# Nanobody variants against a plasmid maintenance system killer protein

The target was a plasmid maintenance system killer protein from Micrococcaceae.

Target sequence: MKVYSTNKKLAKAAASAAEAKKLYGADVGKALGLRIKQLHSARMISDLTGSTGKWAPKKHNLKGMYAAHVTPNYRLLVEFNDDETVANLIDIVDYH

Starting nanobody, numbered sequentially rather than by an antibody scheme: EVQLVESGGGLVQAGGSLRLSCVASGITLSNNLLAWYRQPPGNERDWVATIVGRWTNYADSVKGRFTVSRDNAKNTLYLQMNSLEPEDTATYYCWDDNRKIWGQGTLVTVSS

All structures were modeled, and the effects on binding are estimates that no experiment has tested.

## D97E

D97E, in CDR3, was predicted to bind more weakly than the starting design, which remained the reference. D97 had formed a salt bridge with target K58 while hydrogen bonding to and packing against target Y95. The variant could not be placed reliably on the target. Glutamate keeps the charge but adds a methylene, so the carboxylate's reach probably mattered.

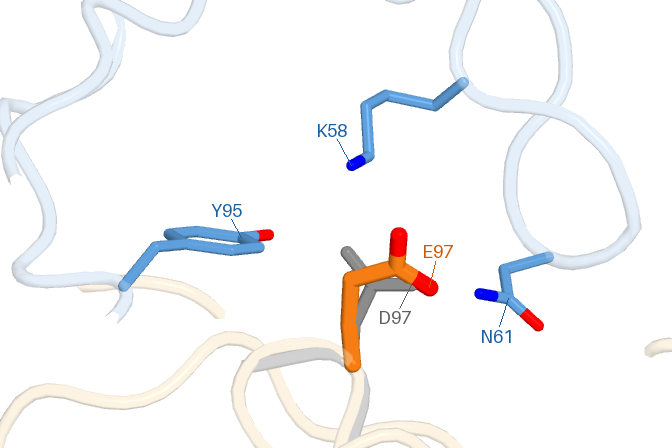
D97E laid onto the reference pose near target K58, N61 and Y95, with the old side chain gray, the new one orange and target residues blue. These views use one predicted model apiece and draw its polar contacts as dashes; the text counts only contacts that most of the models share.

## N32K/L33F

The CDR1 pair N32K/L33F underperformed in silico and was dropped. N32 had made no persistent contact, whereas L33 had rested against target L62 and L77. No dependable binding mode emerged. A rigid ring may have fitted those leucines poorly, although the added lysine could also have been responsible.

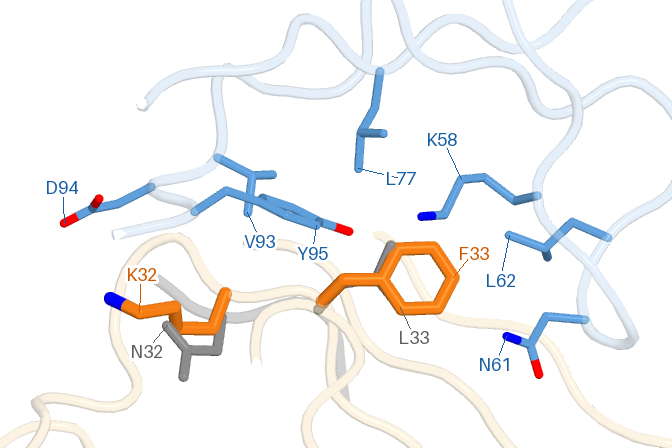
N32K/L33F with target K58, L62, L77 and Y95.

## L33W/G53Q/N98D

Predicted affinity was lower for L33W/G53Q/N98D, and the reference stood. The edits enlarged the leucine facing target L62 and L77, added a side chain where CDR2 grazed target D91, and replaced an asparagine that hydrogen bonded to the backbone of target D94 and packed against target Y95. With the pose uncertain, crowding and repulsion near the target's aspartates were both plausible causes.

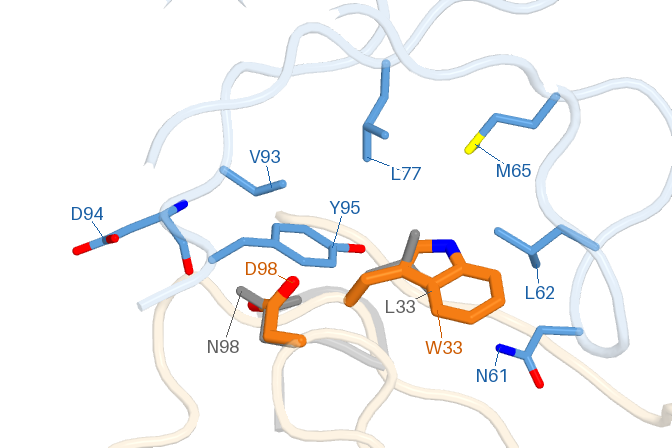
L33W and N98D laid onto the reference pose near target L62, L77, D94 and Y95.

## N98Q/R99K

N98Q/R99K, in CDR3, was expected to help and became the reference. Q98 still lay against target Y95 but lacked the hydrogen bond from N98 to the target's D94 backbone. R99 had only brushed target H96, and K99 had no regular partner. Elsewhere, binder W95 gained packing against target H60. A small rearrangement of the loop may explain the improvement, which could not be assigned to either edit.

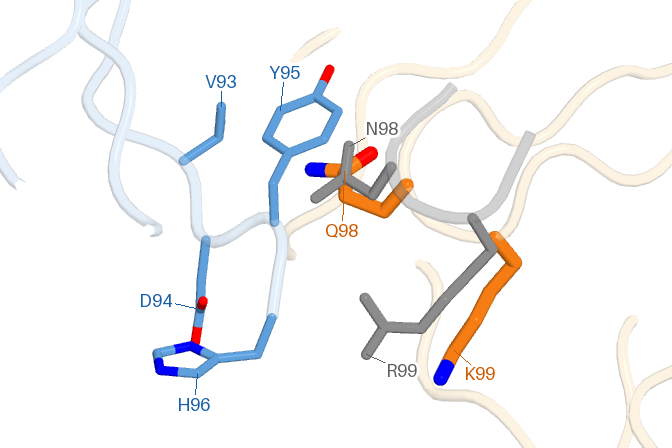
N98Q/R99K with target D94, Y95 and H96.

## W55Y

W55Y, in CDR2, was predicted to bind more tightly and was carried forward. Like the tryptophan, Y55 packed against target M65, E79 and I90 and hydrogen bonded to E79. Both side chains offer a flat ring and a hydrogen bond donor, a good match for nonpolar strand residues beside a carboxylate. The unchanged contacts did not explain the tyrosine's advantage.

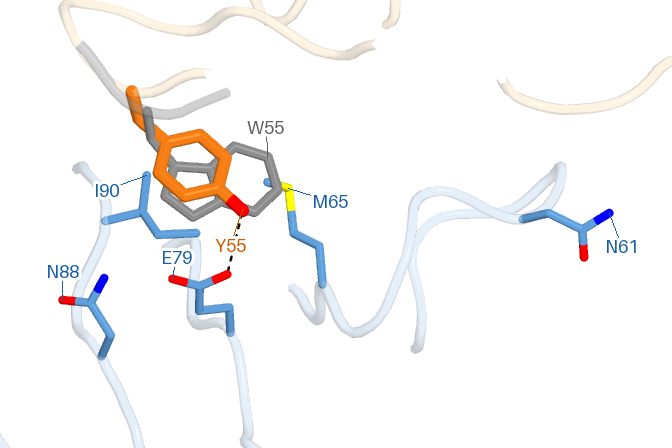
W55Y with target M65, E79 and I90.

## S30R/T56I/K100D

S30R/T56I/K100D outperformed the reference in silico and replaced it. Positions 30 (CDR1) and 56 (CDR2) had no lasting target contact before or after. In CDR3, K100 had sat near the like charge of target K58, whereas D100 formed a salt bridge with target K59 and a hydrogen bond with target H60. Exchanging repulsion for attraction was the likeliest source of the gain, though this variant did not isolate it.

Other contacts shifted too. Binder L33 gained packing against target K58, as did binder T50 against target L62. Binder Q98 traded its packing on target Y95 for a hydrogen bond to the target's D94 backbone, and binder W47 lost contact with target N61.

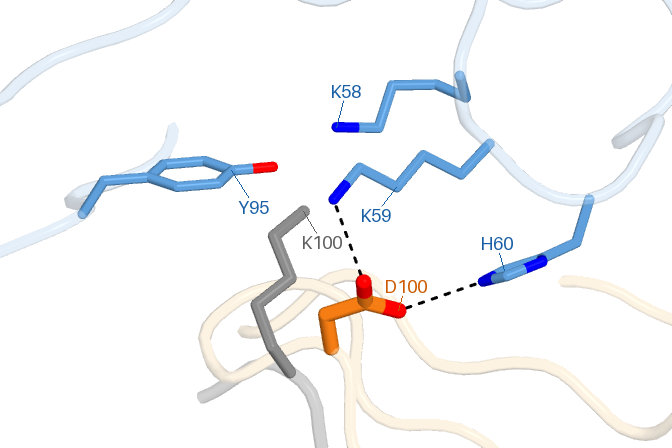
K100D with target K58, K59, H60 and Y95.

## L33I/Y55D/D100E

Predicted affinity was far lower for L33I/Y55D/D100E, which was discarded. L33 had been nestled among target K58, L62, M65 and L77, and D100 had engaged target K59 and H60. Modeling left the new complex unresolved. Replacing the Y55 ring with an acid beside target E79 was an obvious suspect, but the altered branching at 33 and longer reach at 100 may have contributed.

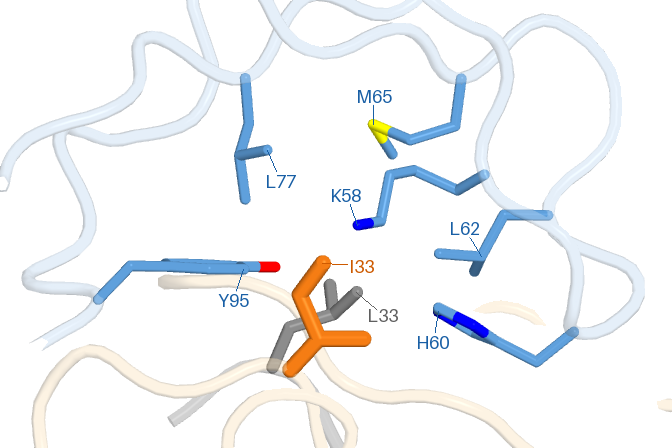
L33I with target K58, L62, M65 and L77.

## T50S/Y55L

The CDR2 pair T50S/Y55L was expected to hurt badly and was not kept. Serine lacks the methyl group of T50, which had packed against target L62. Leucine has neither the ring nor the hydroxyl that Y55 had presented to target M65, E79 and I90. No convincing pose was found, and the two losses could not be separated here.

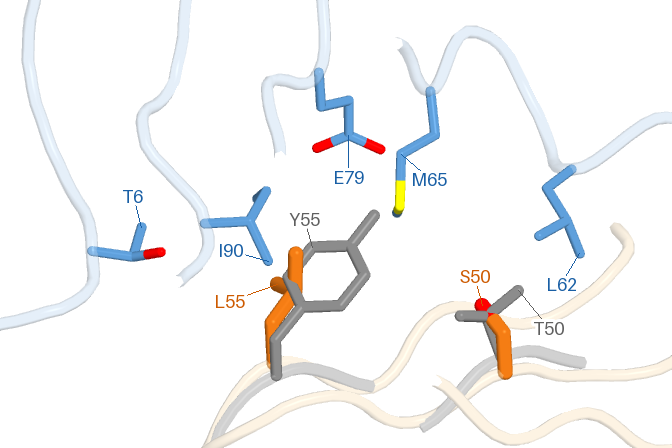
T50S/Y55L with target L62, M65, E79 and I90.

## Y55W/Q98N/D100K

Y55W/Q98N/D100K, which restored three starting residues, underperformed the reference by a wide margin in silico. The edits replaced the tyrosine bonded to target E79, the glutamine bonded to the target's D94 backbone and the aspartate paired with target K59. The resulting pose was unreliable. The result agreed with the earlier gains, and returning a lysine to the target's basic loop probably accounted for part of it.

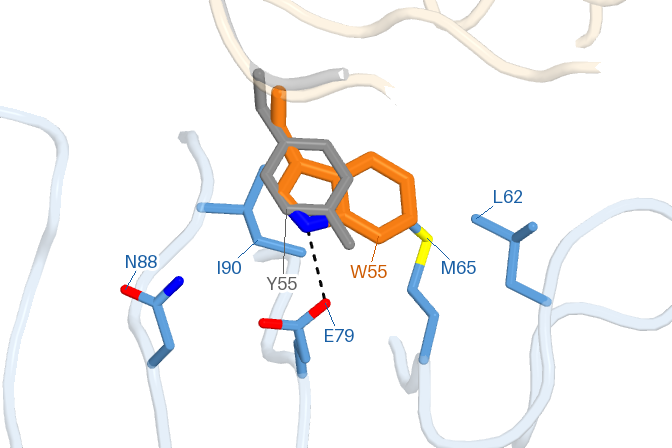
Y55W with target M65, E79 and I90.

## Y55L/W95H/D97H

Y55L/W95H/D97H was predicted to bind far more weakly, leaving the reference in place. Besides removing the tyrosine at target M65, E79 and I90, it shrank the CDR3 ring that lay against target H60 and removed the acid that engaged target K58 and Y95. The binder had no well-defined position, and any of these losses might have sufficed.

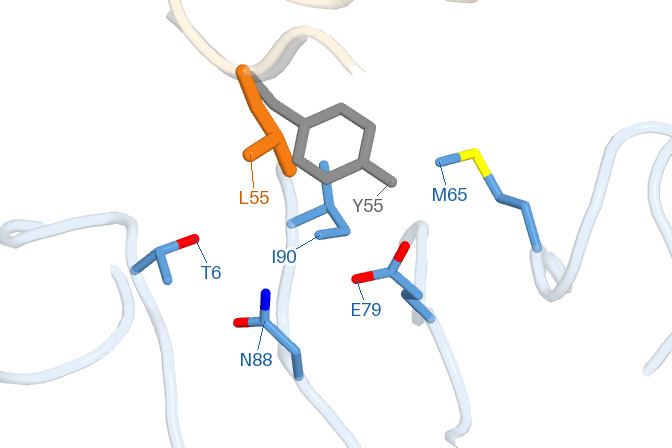
Y55L laid onto the reference pose near target M65, E79 and I90.

## V52I/W95F/D97T

V52I/W95F/D97T also had a much lower predicted affinity and was set aside. V52, in CDR2, had packed against target L77, and binder W95 against target H60. Their replacements were fairly conservative, whereas threonine could not reproduce the salt bridge from D97 to target K58. That made D97T a reasonable suspect, but the uncertain pose offered no confirmation.

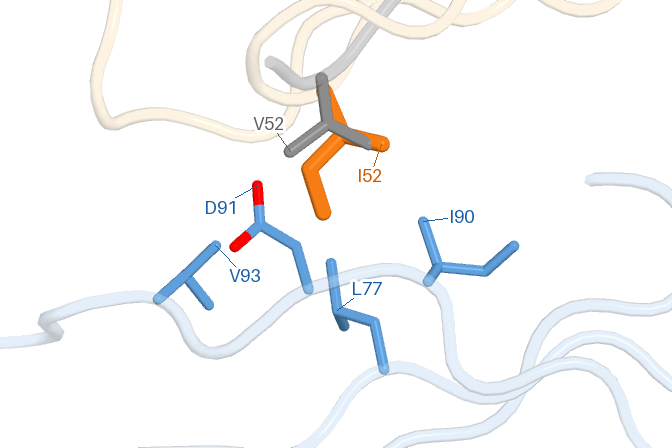
V52I laid onto the reference pose near target L77, I90, D91 and V93.

## L33F/T50P/N57D

L33F/T50P/N57D was expected to hurt severely and was rejected. L33 and T50 had both touched target L62, and N57, in CDR2, had hydrogen bonded to target E79. No trustworthy complex was obtained. Each edit carried a risk: extra bulk at 33, a proline that could distort the binder's strand at 50, and an acid facing another acid at 57.

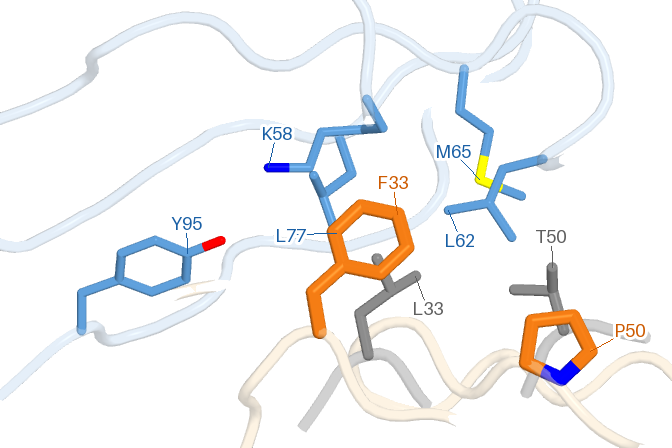
L33F/T50P with target K58, L62, M65 and L77.

## Y55L

Y55L alone was predicted to bind far more weakly than the reference. The packing of Y55 against target M65, E79 and I90, and its hydrogen bond to E79, gave way to an ill-defined pose. This edit was thus sufficient for a loss as large as those of the earlier variants containing it. Hydrophobicity alone apparently could not replace an aromatic ring bearing a donor.

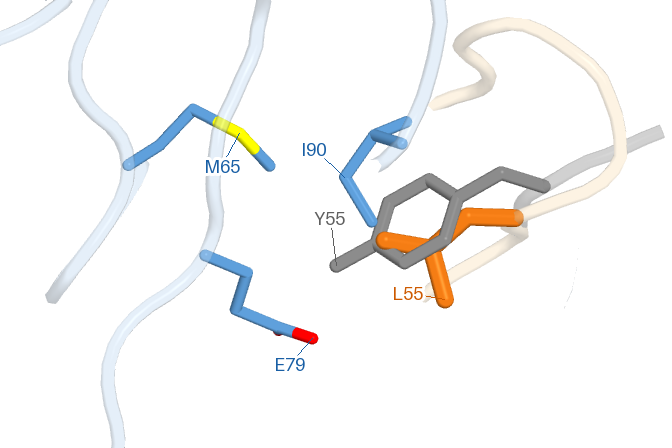
Y55L with target M65, E79 and I90.

## D100T

With D100T, predicted affinity fell sharply, so the aspartate was retained. T100 kept neither the salt bridge to target K59 nor the hydrogen bond to target H60. Binder L33 lost target K58, and binder Q98 exchanged its bond to the target's D94 backbone for packing against target Y95. Because threonine is neutral, the result suggested that D100 supplied real attraction beyond relieving the original lysine's repulsion.

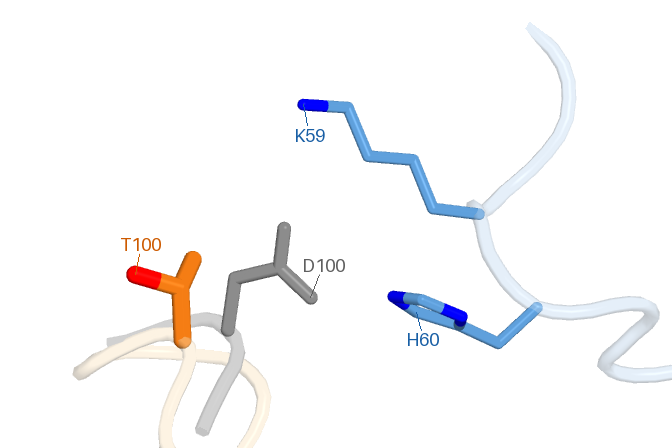
D100T with target K59 and H60.

## V52T

V52T underperformed in silico and was not adopted. V52 had packed against target L77, whereas the similarly sized but polar T52 packed against and hydrogen bonded to target D91. The backbones of binder G53 and L33 gained hydrogen bonds to target D91 and Y95, respectively, and binder N32 gained packing on that tyrosine.

However, packing was lost between binder W47 and target K63, binder T50 and target L62, and binder Y55 and target E79. The added hydrogen bonds apparently did not make up for the disturbed packing.

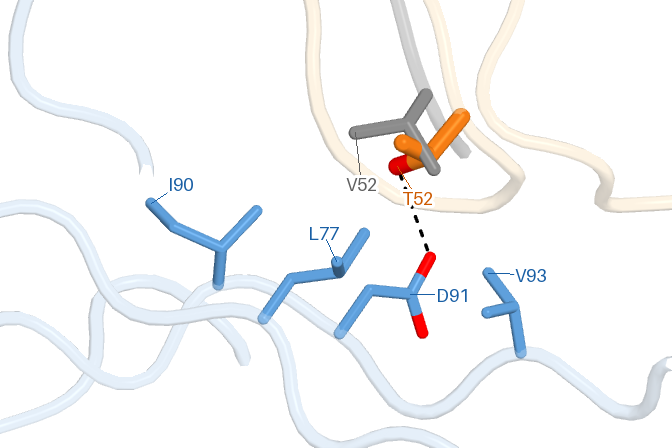
V52T with target L77, I90, D91 and V93.

## Y55R

Y55R was predicted to bind much more weakly, and the tyrosine stayed. Arginine could in principle pair with target E79, yet no credible pose was obtained. Its flexible, charged side chain was probably a poor substitute for the ring against target M65 and I90.

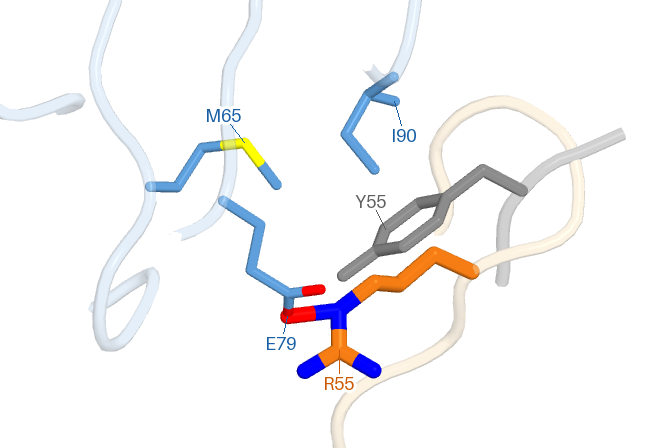
Y55R with target M65, E79 and I90.

## G53D

G53D was expected to hurt substantially and was not carried forward. G53 had made only glancing contact with target D91, and the variant's placement was uncertain. Aspartate may have repelled D91, crowded the site or strained a CDR2 conformation that favored glycine.

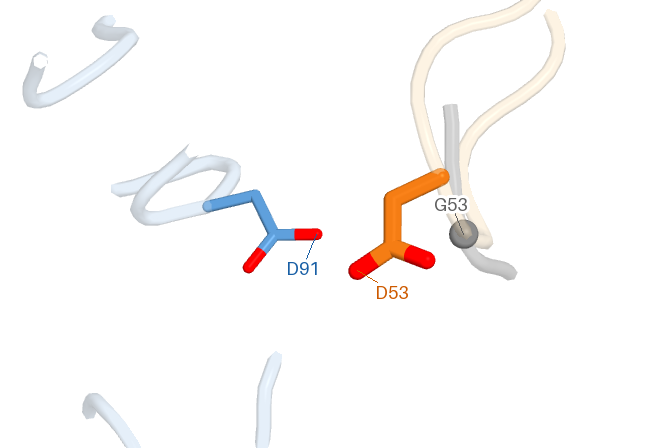
G53D with target D91.

## The final design

The best design overall combined S30R/W55Y/T56I/N98Q/R99K/K100D. Its predicted affinity was far higher than that of the starting nanobody, and its interface was modeled with confidence.

Final sequence: EVQLVESGGGLVQAGGSLRLSCVASGITLRNNLLAWYRQPPGNERDWVATIVGRYINYADSVKGRFTVSRDNAKNTLYLQMNSLEPEDTATYYCWDDQKDIWGQGTLVTVSS

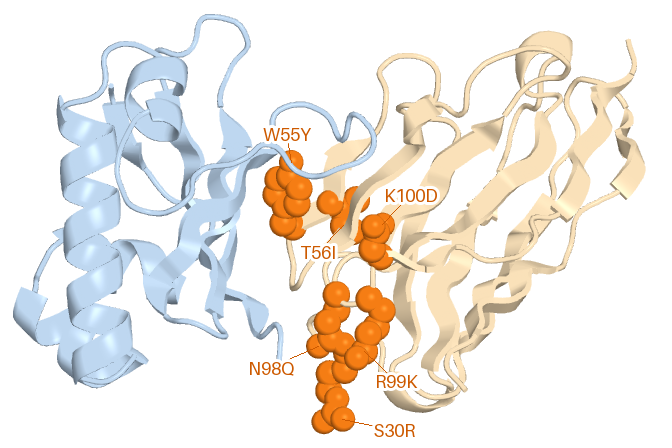
The whole final complex, with the target pale blue, the binder pale orange and side chains that differ from the start as orange spheres.

## What the predictions favored

On the target's strands, the predictions favored an aromatic hydrogen bond donor at binder position 55, covering target M65 and I90 and bonding to target E79. Tyrosine did better than tryptophan, and binder N57 also bonded to E79. Beside them, the moderately sized binder residues L33, T50 and V52 covered the nonpolar surface around target L62 and L77.

At the target's K58–H60 loop, the predictions favored short acidic side chains: binder D97 for target K58 and Y95, and binder D100 for target K59 and H60. Binder Y37, W95 and W102 surrounded target H60 with aromatic rings, binder W47 lay against target L62 and K63, and binder Q98 bonded to the target's D94 backbone. Several of these supporting residues were never varied, and binder R30, I56 and K99 had no demonstrated role.

Single edits argued against leucine or arginine at binder position 55, threonine at 52 or 100, glutamate at 97 and aspartate at 53. Lysine at 100 and bulky rings at 33 also appeared unfavorable, although that evidence came only from combined edits.